# Shaping an antibody Fv against a putative glutaredoxin

Our target is putative glutaredoxin.1 from Deinococci: MIVVYSTAWCPDCRAAKRALLELGLPFTEVDIERNSEAAELVMRLNNGKRSVPTLVYGPHAVSLSRFSVAKLKGWLEQVGLHAQSPT

We start from this antibody Fv: VH: EVQLVESGGGLVKPGGSLRLSCAASGFTFSDYYMSWVRQTPEKRLEWVATIDTSGSEKYFPDSVQGRFTISRDNAKNSLYLQMNSLRAEDTAVYYCARLGNVTPYSYFASWGQGTTVTVSS VL: DIVMTQTPLSLSVTPGQPASISCKSSQSLLLGGKIDAVNWYLQKPGQSPQLLIYLDSFRASGVPDRFSGSGSGTDFTLKISRVEAEDVGVYYCLQSLDYPPTFGGGTKVEIK

Every structure and outcome here comes from computational prediction, and none has been measured.

## CDR-L1, CDR-H3 and the target's P59 loop

We begin with L:G32Y, in CDR-L1. (H: and L: mark the binder's heavy and light chains, target residues have no prefix, and each chain is numbered sequentially.) This candidate is far inferior by the score. The glycine makes a backbone-to-backbone hydrogen bond with target P59, and with tyrosine in its place the model cannot settle on a bound arrangement. Perhaps so large a ring does not fit where these loops meet. The starting design remains the parent sequence, the best so far, on which each candidate is built and against which it is judged.

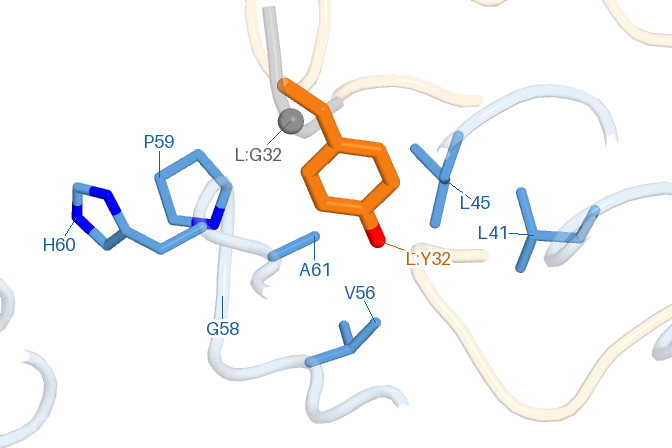
L:G32Y is shown near target P59, H60 and A61, with the old residue in gray, the new in orange and the target's residues in blue. Only one of the repeated predictions is pictured each time, with dashes for its possible hydrogen bonds; some don't hold up in repeat predictions, and the text doesn't count them.

Next we pair H:T103M with H:Y105T in CDR-H3, and the score is essentially unchanged. H:T103 grazes target V3, Y5 and V30, and methionine is just as loose against Y5, L41 and V56. H:Y105 rests on V56 and G58 and hydrogen-bonds to the G58 backbone, whereas threonine holds no lasting contact. Elsewhere, L:F58 leaves E40 and H:Y33 gains a hydrogen bond to T28, which may offset some of the loss. We keep neither mutation.

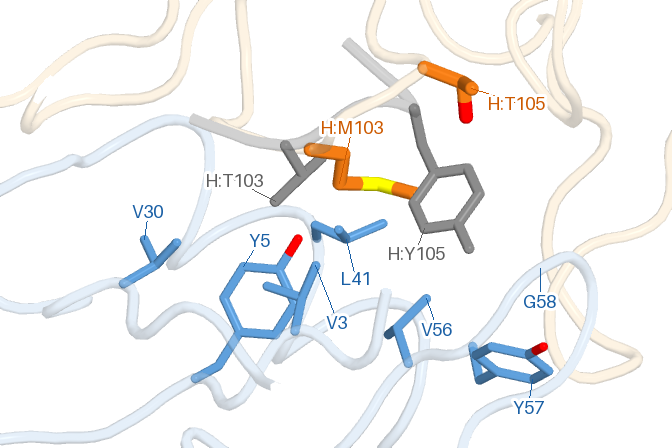
H:T103M and H:Y105T appear with target V3, Y5, L41, V56 and G58.

Now take H:Y33F in CDR-H1 together with L:G32E. The pair underperforms in silico. In the parent sequence, H:Y33 only brushes target T28, while L:G32 has its backbone bond to P59. The candidate cannot be placed reliably on the target, so we cannot say whether the missing hydroxyl or the new charged side chain is responsible.

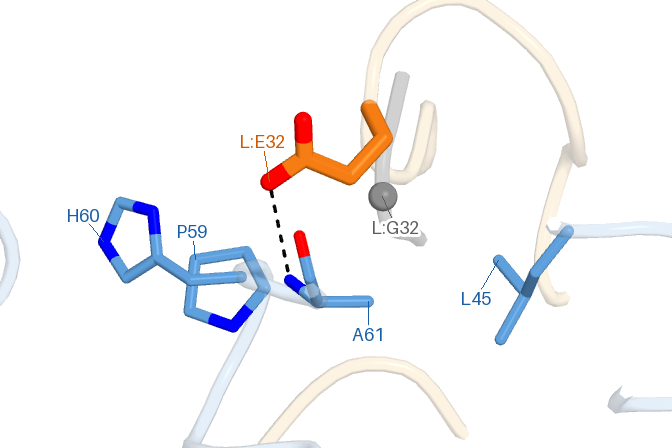
L:G32E is drawn beside target L45, P59, H60 and A61.

What about L:G32L with L:I35F, both in CDR-L1? They are expected to reduce affinity sharply. L:I35 normally lies against R44 and L45 on a target helix, so we are adding bulk both there and at the P59 loop. No dependable complex emerges. Crowding is plausible, though it could arise at either position.

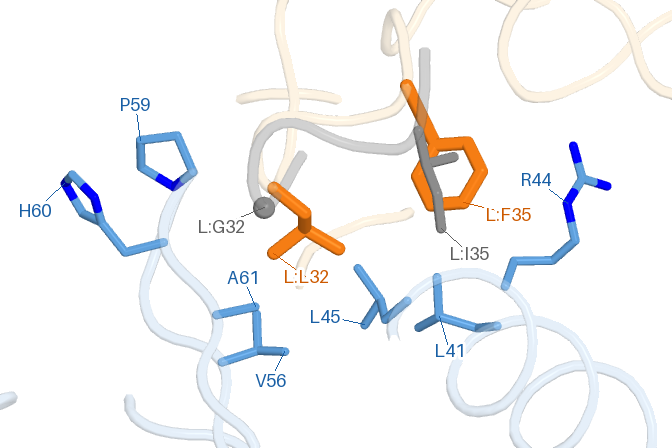
L:G32L and L:I35F are seen with target R44, L45 and P59.

## Along the target helix from E37 to L45

Our next candidate combines H:Y32L in CDR-H1 with L:Y54D in the framework. It is computed to be unfavorable, and its placement on the target is uncertain. H:Y32 has no persistent contact to lose, but L:Y54 leans on target E37 and hydrogen-bonds to E40. Aspartate would bring a negative charge toward those glutamates, making it the likelier culprit, although it is not tested alone.

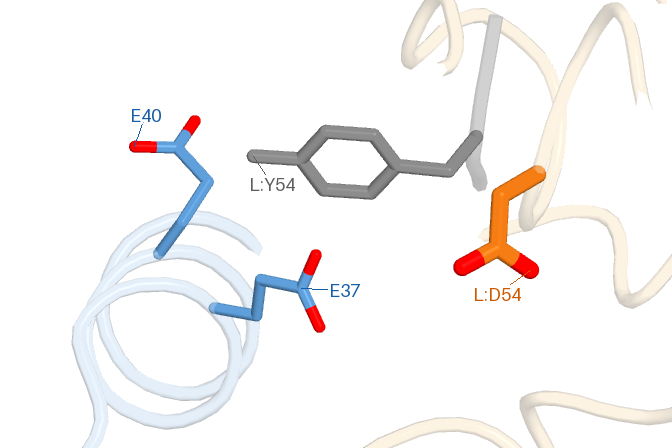
L:Y54D is shown with target E37 and E40.

On its own, L:L31Y comes out level with the parent sequence by the score. Leucine sits against target P59, while tyrosine reaches to L41 and V56 and hydrogen-bonds to Y5. Other residues adjust: L:L30 takes over at P59, H:V102 meets A38, and L:G32 shifts its backbone bond from P59 to G58. Meanwhile H:Y105 loses its V56 contact and its bond to G58. Gains and losses appear to cancel, and we stay with leucine.

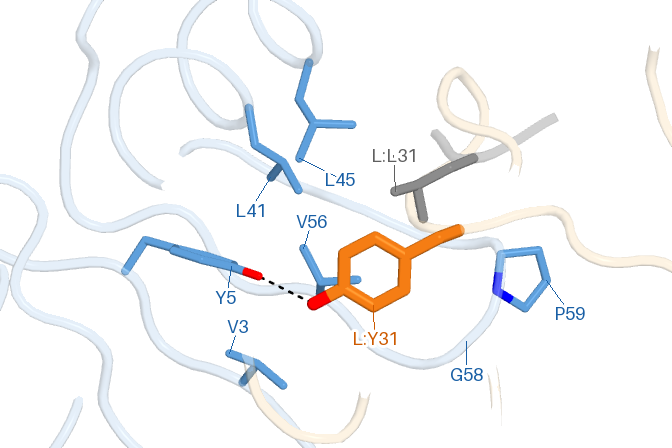
L:L31Y appears among target Y5, L41, V56 and P59.

With H:Y107F we remove a hydroxyl from CDR-H3, a mutation computed to be neutral. Tyrosine skims target E37, and phenylalanine settles more closely against it. Apparently neither the hydroxyl nor the closer fit matters much, and the parent sequence stands.

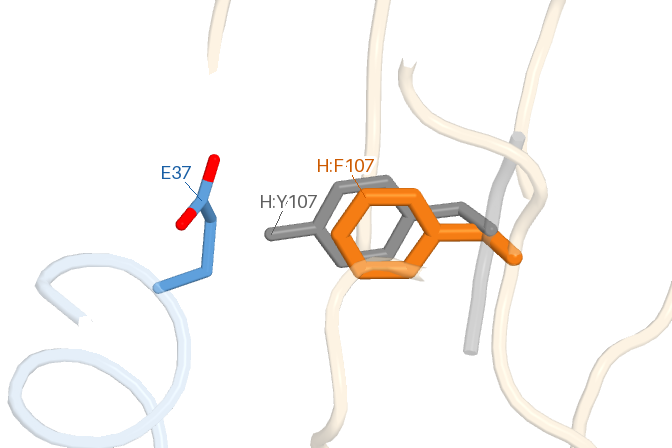
H:Y107F is drawn next to target E37.

Consider L:G32M with L:K34H. This candidate underperforms badly in silico. L:K34 lays its long side chain against target L45 and hydrogen-bonds to N47, a reach that histidine may lack, while methionine may crowd the backbone contact with P59. Without a trustworthy model of the complex, both ideas remain conjecture.

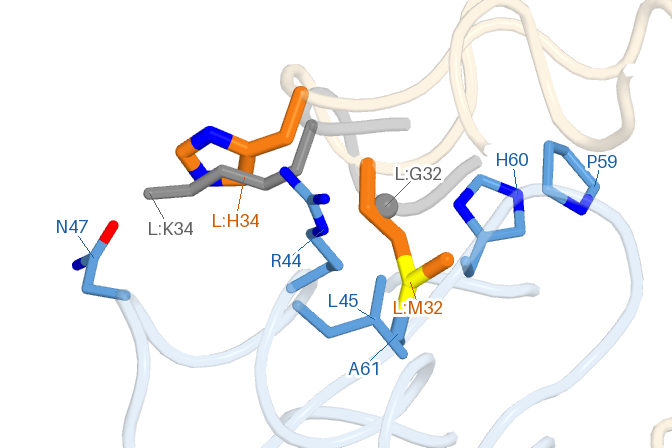
L:G32M and L:K34H are shown near target L45, N47 and P59.

Now we try L:I35V with L:F58R, the latter in CDR-L2. Together they are expected to enhance affinity. Isoleucine touches target R44 and L45, and the smaller valine touches L41 and R44. Phenylalanine merely lies against E40 and R44, whereas arginine forms a salt bridge with E40 and still rests on R44, despite their like charges. L:L31 also picks up L41 and L45, and L:L55 gains a backbone hydrogen bond with R44. Charge pairing and a closer seat on the helix may both contribute. We carry both mutations into the new parent sequence.

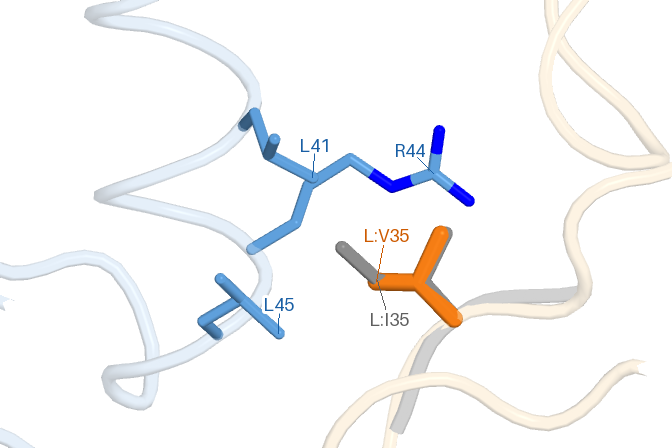
L:I35V is seen with target L41, R44 and L45.

From there we make L:L31A, which is inferior by the score. Leucine now spans target L41, L45 and P59, but alanine scarcely reaches L45 and P59. The heavy chain finds new contacts, H:N101 with N35, H:P104 with V56 and H:Y105 with L41, yet these do not seem to make up the difference. We infer that this hydrophobic patch needs a substantial side chain, and leucine stays.

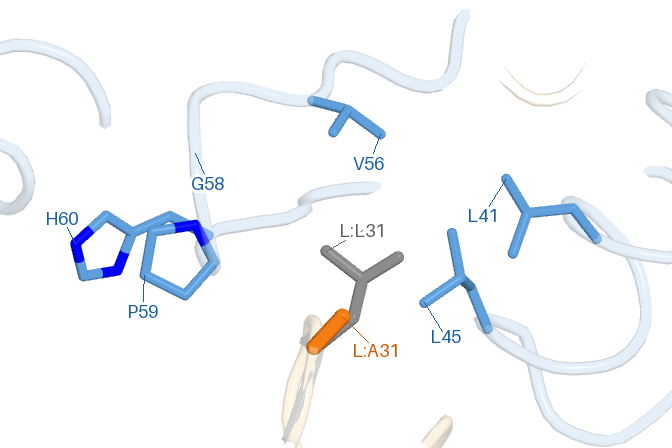
L:L31A appears with target L41, L45 and P59.

## CDR-H3 on the target's strands, with CDR-L1 alongside

Turning to CDR-H3, we make H:T103P, and it outperforms the parent sequence in silico. Threonine at this stage contacts target V3 and Y5. Proline rests on V30 and has a backbone hydrogen bond with Y5. Nearby, H:N101 moves against N35 and gains backbone hydrogen bonds with N35 and E37, although H:V102 lets go of V30. Because proline restricts the backbone, it may hold the loop in a shape suited to this surface. It joins the parent sequence.

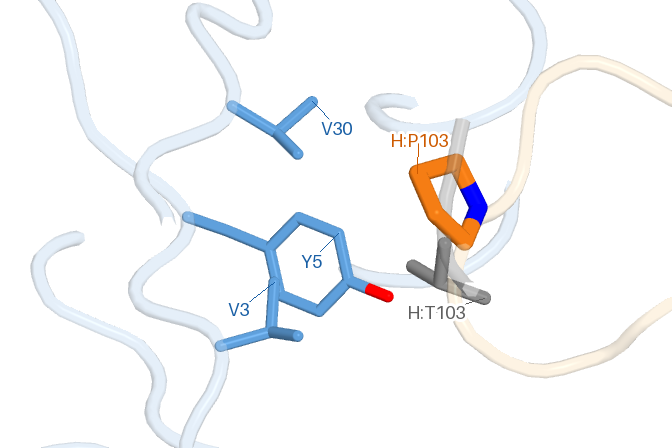
H:T103P is drawn with target V3, Y5 and V30.

Next come H:V102L and L:G32N, a combination computed to be strongly unfavorable. Leucine keeps valine's contacts with target E37 and L41 and adds A38. Asparagine preserves the backbone bond to P59, and also touches A61 and hydrogen-bonds to its backbone. These look like gains, so the contacts do not explain the result. We set the pair aside.

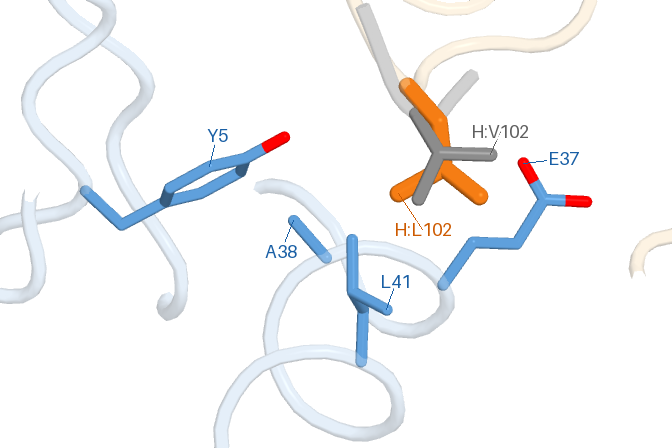
H:V102L is shown among target Y5, E37, A38 and L41.

Suppose we make H:P104Y alone. A large reduction in affinity is expected. Proline sits on target V3, and tyrosine covers both V3 and M1, while H:N101 comes to rest against E37. However, H:V102 loses L41, and H:P103 loses its backbone bond with Y5. The extra surface seems to come at the expense of the loop's shape, so we retain proline.

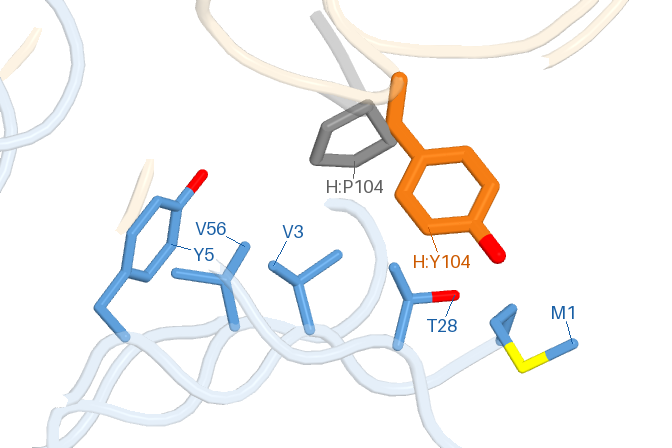
H:P104Y appears beside target M1, V3 and Y5.

The candidate carrying H:V102E and L:V35P is far inferior by the score. H:V102 ordinarily contacts target E37 and L41, and L:V35 contacts L41 and R44. Glutamate would place a negative charge between an acid and a hydrophobic residue, and proline could distort CDR-L1. The prediction offers no convincing bound structure in which to check either explanation.

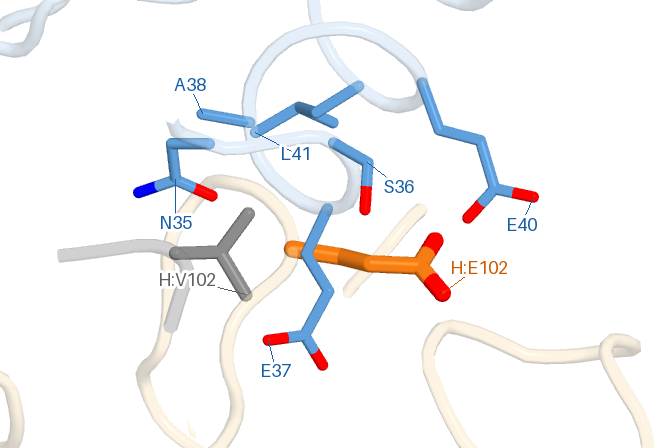
H:V102E, with the candidate laid onto the parent sequence's pose, is shown near target E37, A38 and L41.

How about H:P104T with H:Y105W? In silico, this pair underperforms by a wide margin. Threonine only grazes target V3, where proline sat firmly. Tryptophan finds no stable contact, giving up tyrosine's hold on L41, V56 and the G58 backbone. L:V35 gains L45, but the bond between H:P103 and Y5 disappears again. That loss accompanies both replacements of H:P104, suggesting that this proline supports its neighbor, though tryptophan may share the blame here.

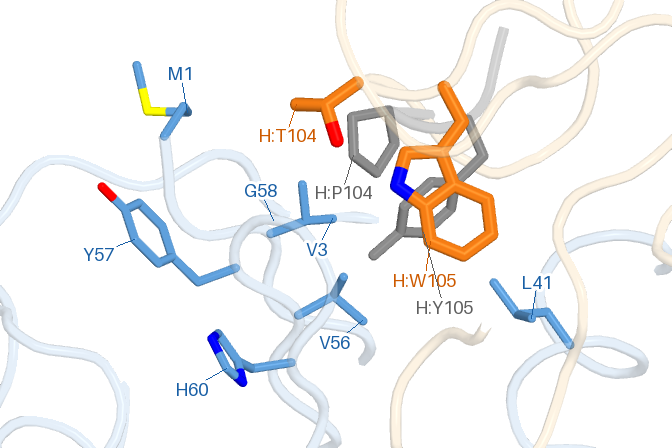
H:P104T and H:Y105W are drawn with target V3, L41, V56 and G58.

Back in CDR-L1, we combine L:L31I with L:G32N, and the candidate is superior by the score. Isoleucine keeps target L45 but gives up leucine's contacts with L41 and P59. Asparagine again retains the P59 backbone bond while lying against A61 and hydrogen-bonding to its backbone. H:Y105 settles onto G58 and L:Y54 onto E40, while H:N101 loses its backbone bonds with N35 and E37, and H:P104 leaves V3. The grip on A61 may help, but neither mutation is isolated. Since asparagine is tolerated here, suspicion for its earlier result falls on H:V102L or on that particular pairing. We keep both mutations.

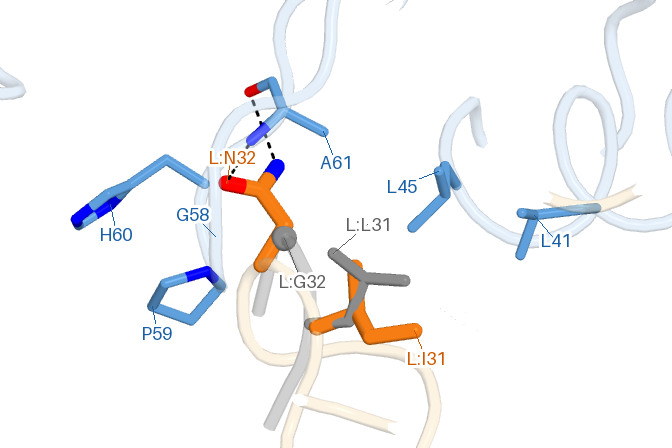
L:L31I and L:G32N are seen with target L45, P59, H60 and A61.

## The whole interface

Our best design carries H:T103P, L:L31I, L:G32N, L:I35V and L:F58R. It is far superior to the starting design by the score, and its interface is predicted with confidence.

Here is its sequence: VH: EVQLVESGGGLVKPGGSLRLSCAASGFTFSDYYMSWVRQTPEKRLEWVATIDTSGSEKYFPDSVQGRFTISRDNAKNSLYLQMNSLRAEDTAVYYCARLGNVPPYSYFASWGQGTTVTVSS VL: DIVMTQTPLSLSVTPGQPASISCKSSQSLLINGKVDAVNWYLQKPGQSPQLLIYLDSRRASGVPDRFSGSGSGTDFTLKISRVEAEDVGVYYCLQSLDYPPTFGGGTKVEIK

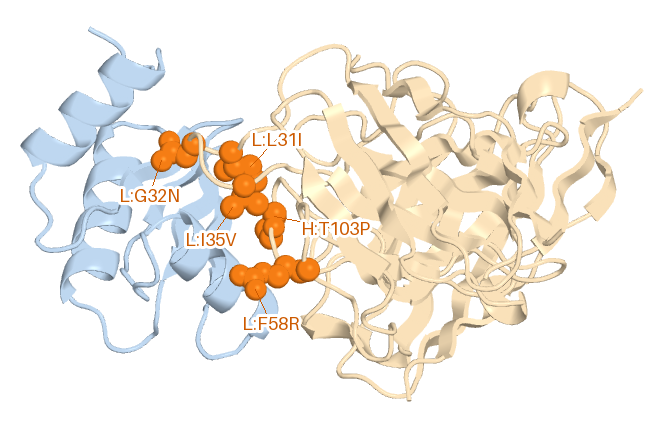
The whole final complex shows the target in pale blue and the binder in pale orange, with side chains that differ from the start as orange spheres.

So what does this target want? Along its helix, the predictions favor partners for the acidic residues and moderate hydrophobic bulk around L41 and L45. L:R58 pairs with E40, L:Y54 hydrogen-bonds to it, and L:V35 and the L:L55 backbone meet R44. L:I31 and L:K34 cover L45, with the lysine also reaching N47. Just before the helix, H:D31 keeps a salt bridge with R34, though no mutation tests its importance.

In CDR-H3, the predictions favor a compact valine at H:102 and prolines at H:103 and H:104, which appear to present the loop's backbone to target Y5. H:Y105 links L41, V56 and G58, although an early candidate does without it at no net cost. At the P59 loop, the favored designs keep a backbone hydrogen bond from L:32, using glycine or, alongside L:I31, an asparagine that also reaches A61.

The clearest things to avoid are tyrosine at L:32 or H:104 and alanine at L:31, each computed to be unfavorable alone. From paired mutations, and so less certainly, the predictions also discourage leucine, methionine or glutamate at L:32, larger side chains at H:102, and negative charge facing target E37 and E40.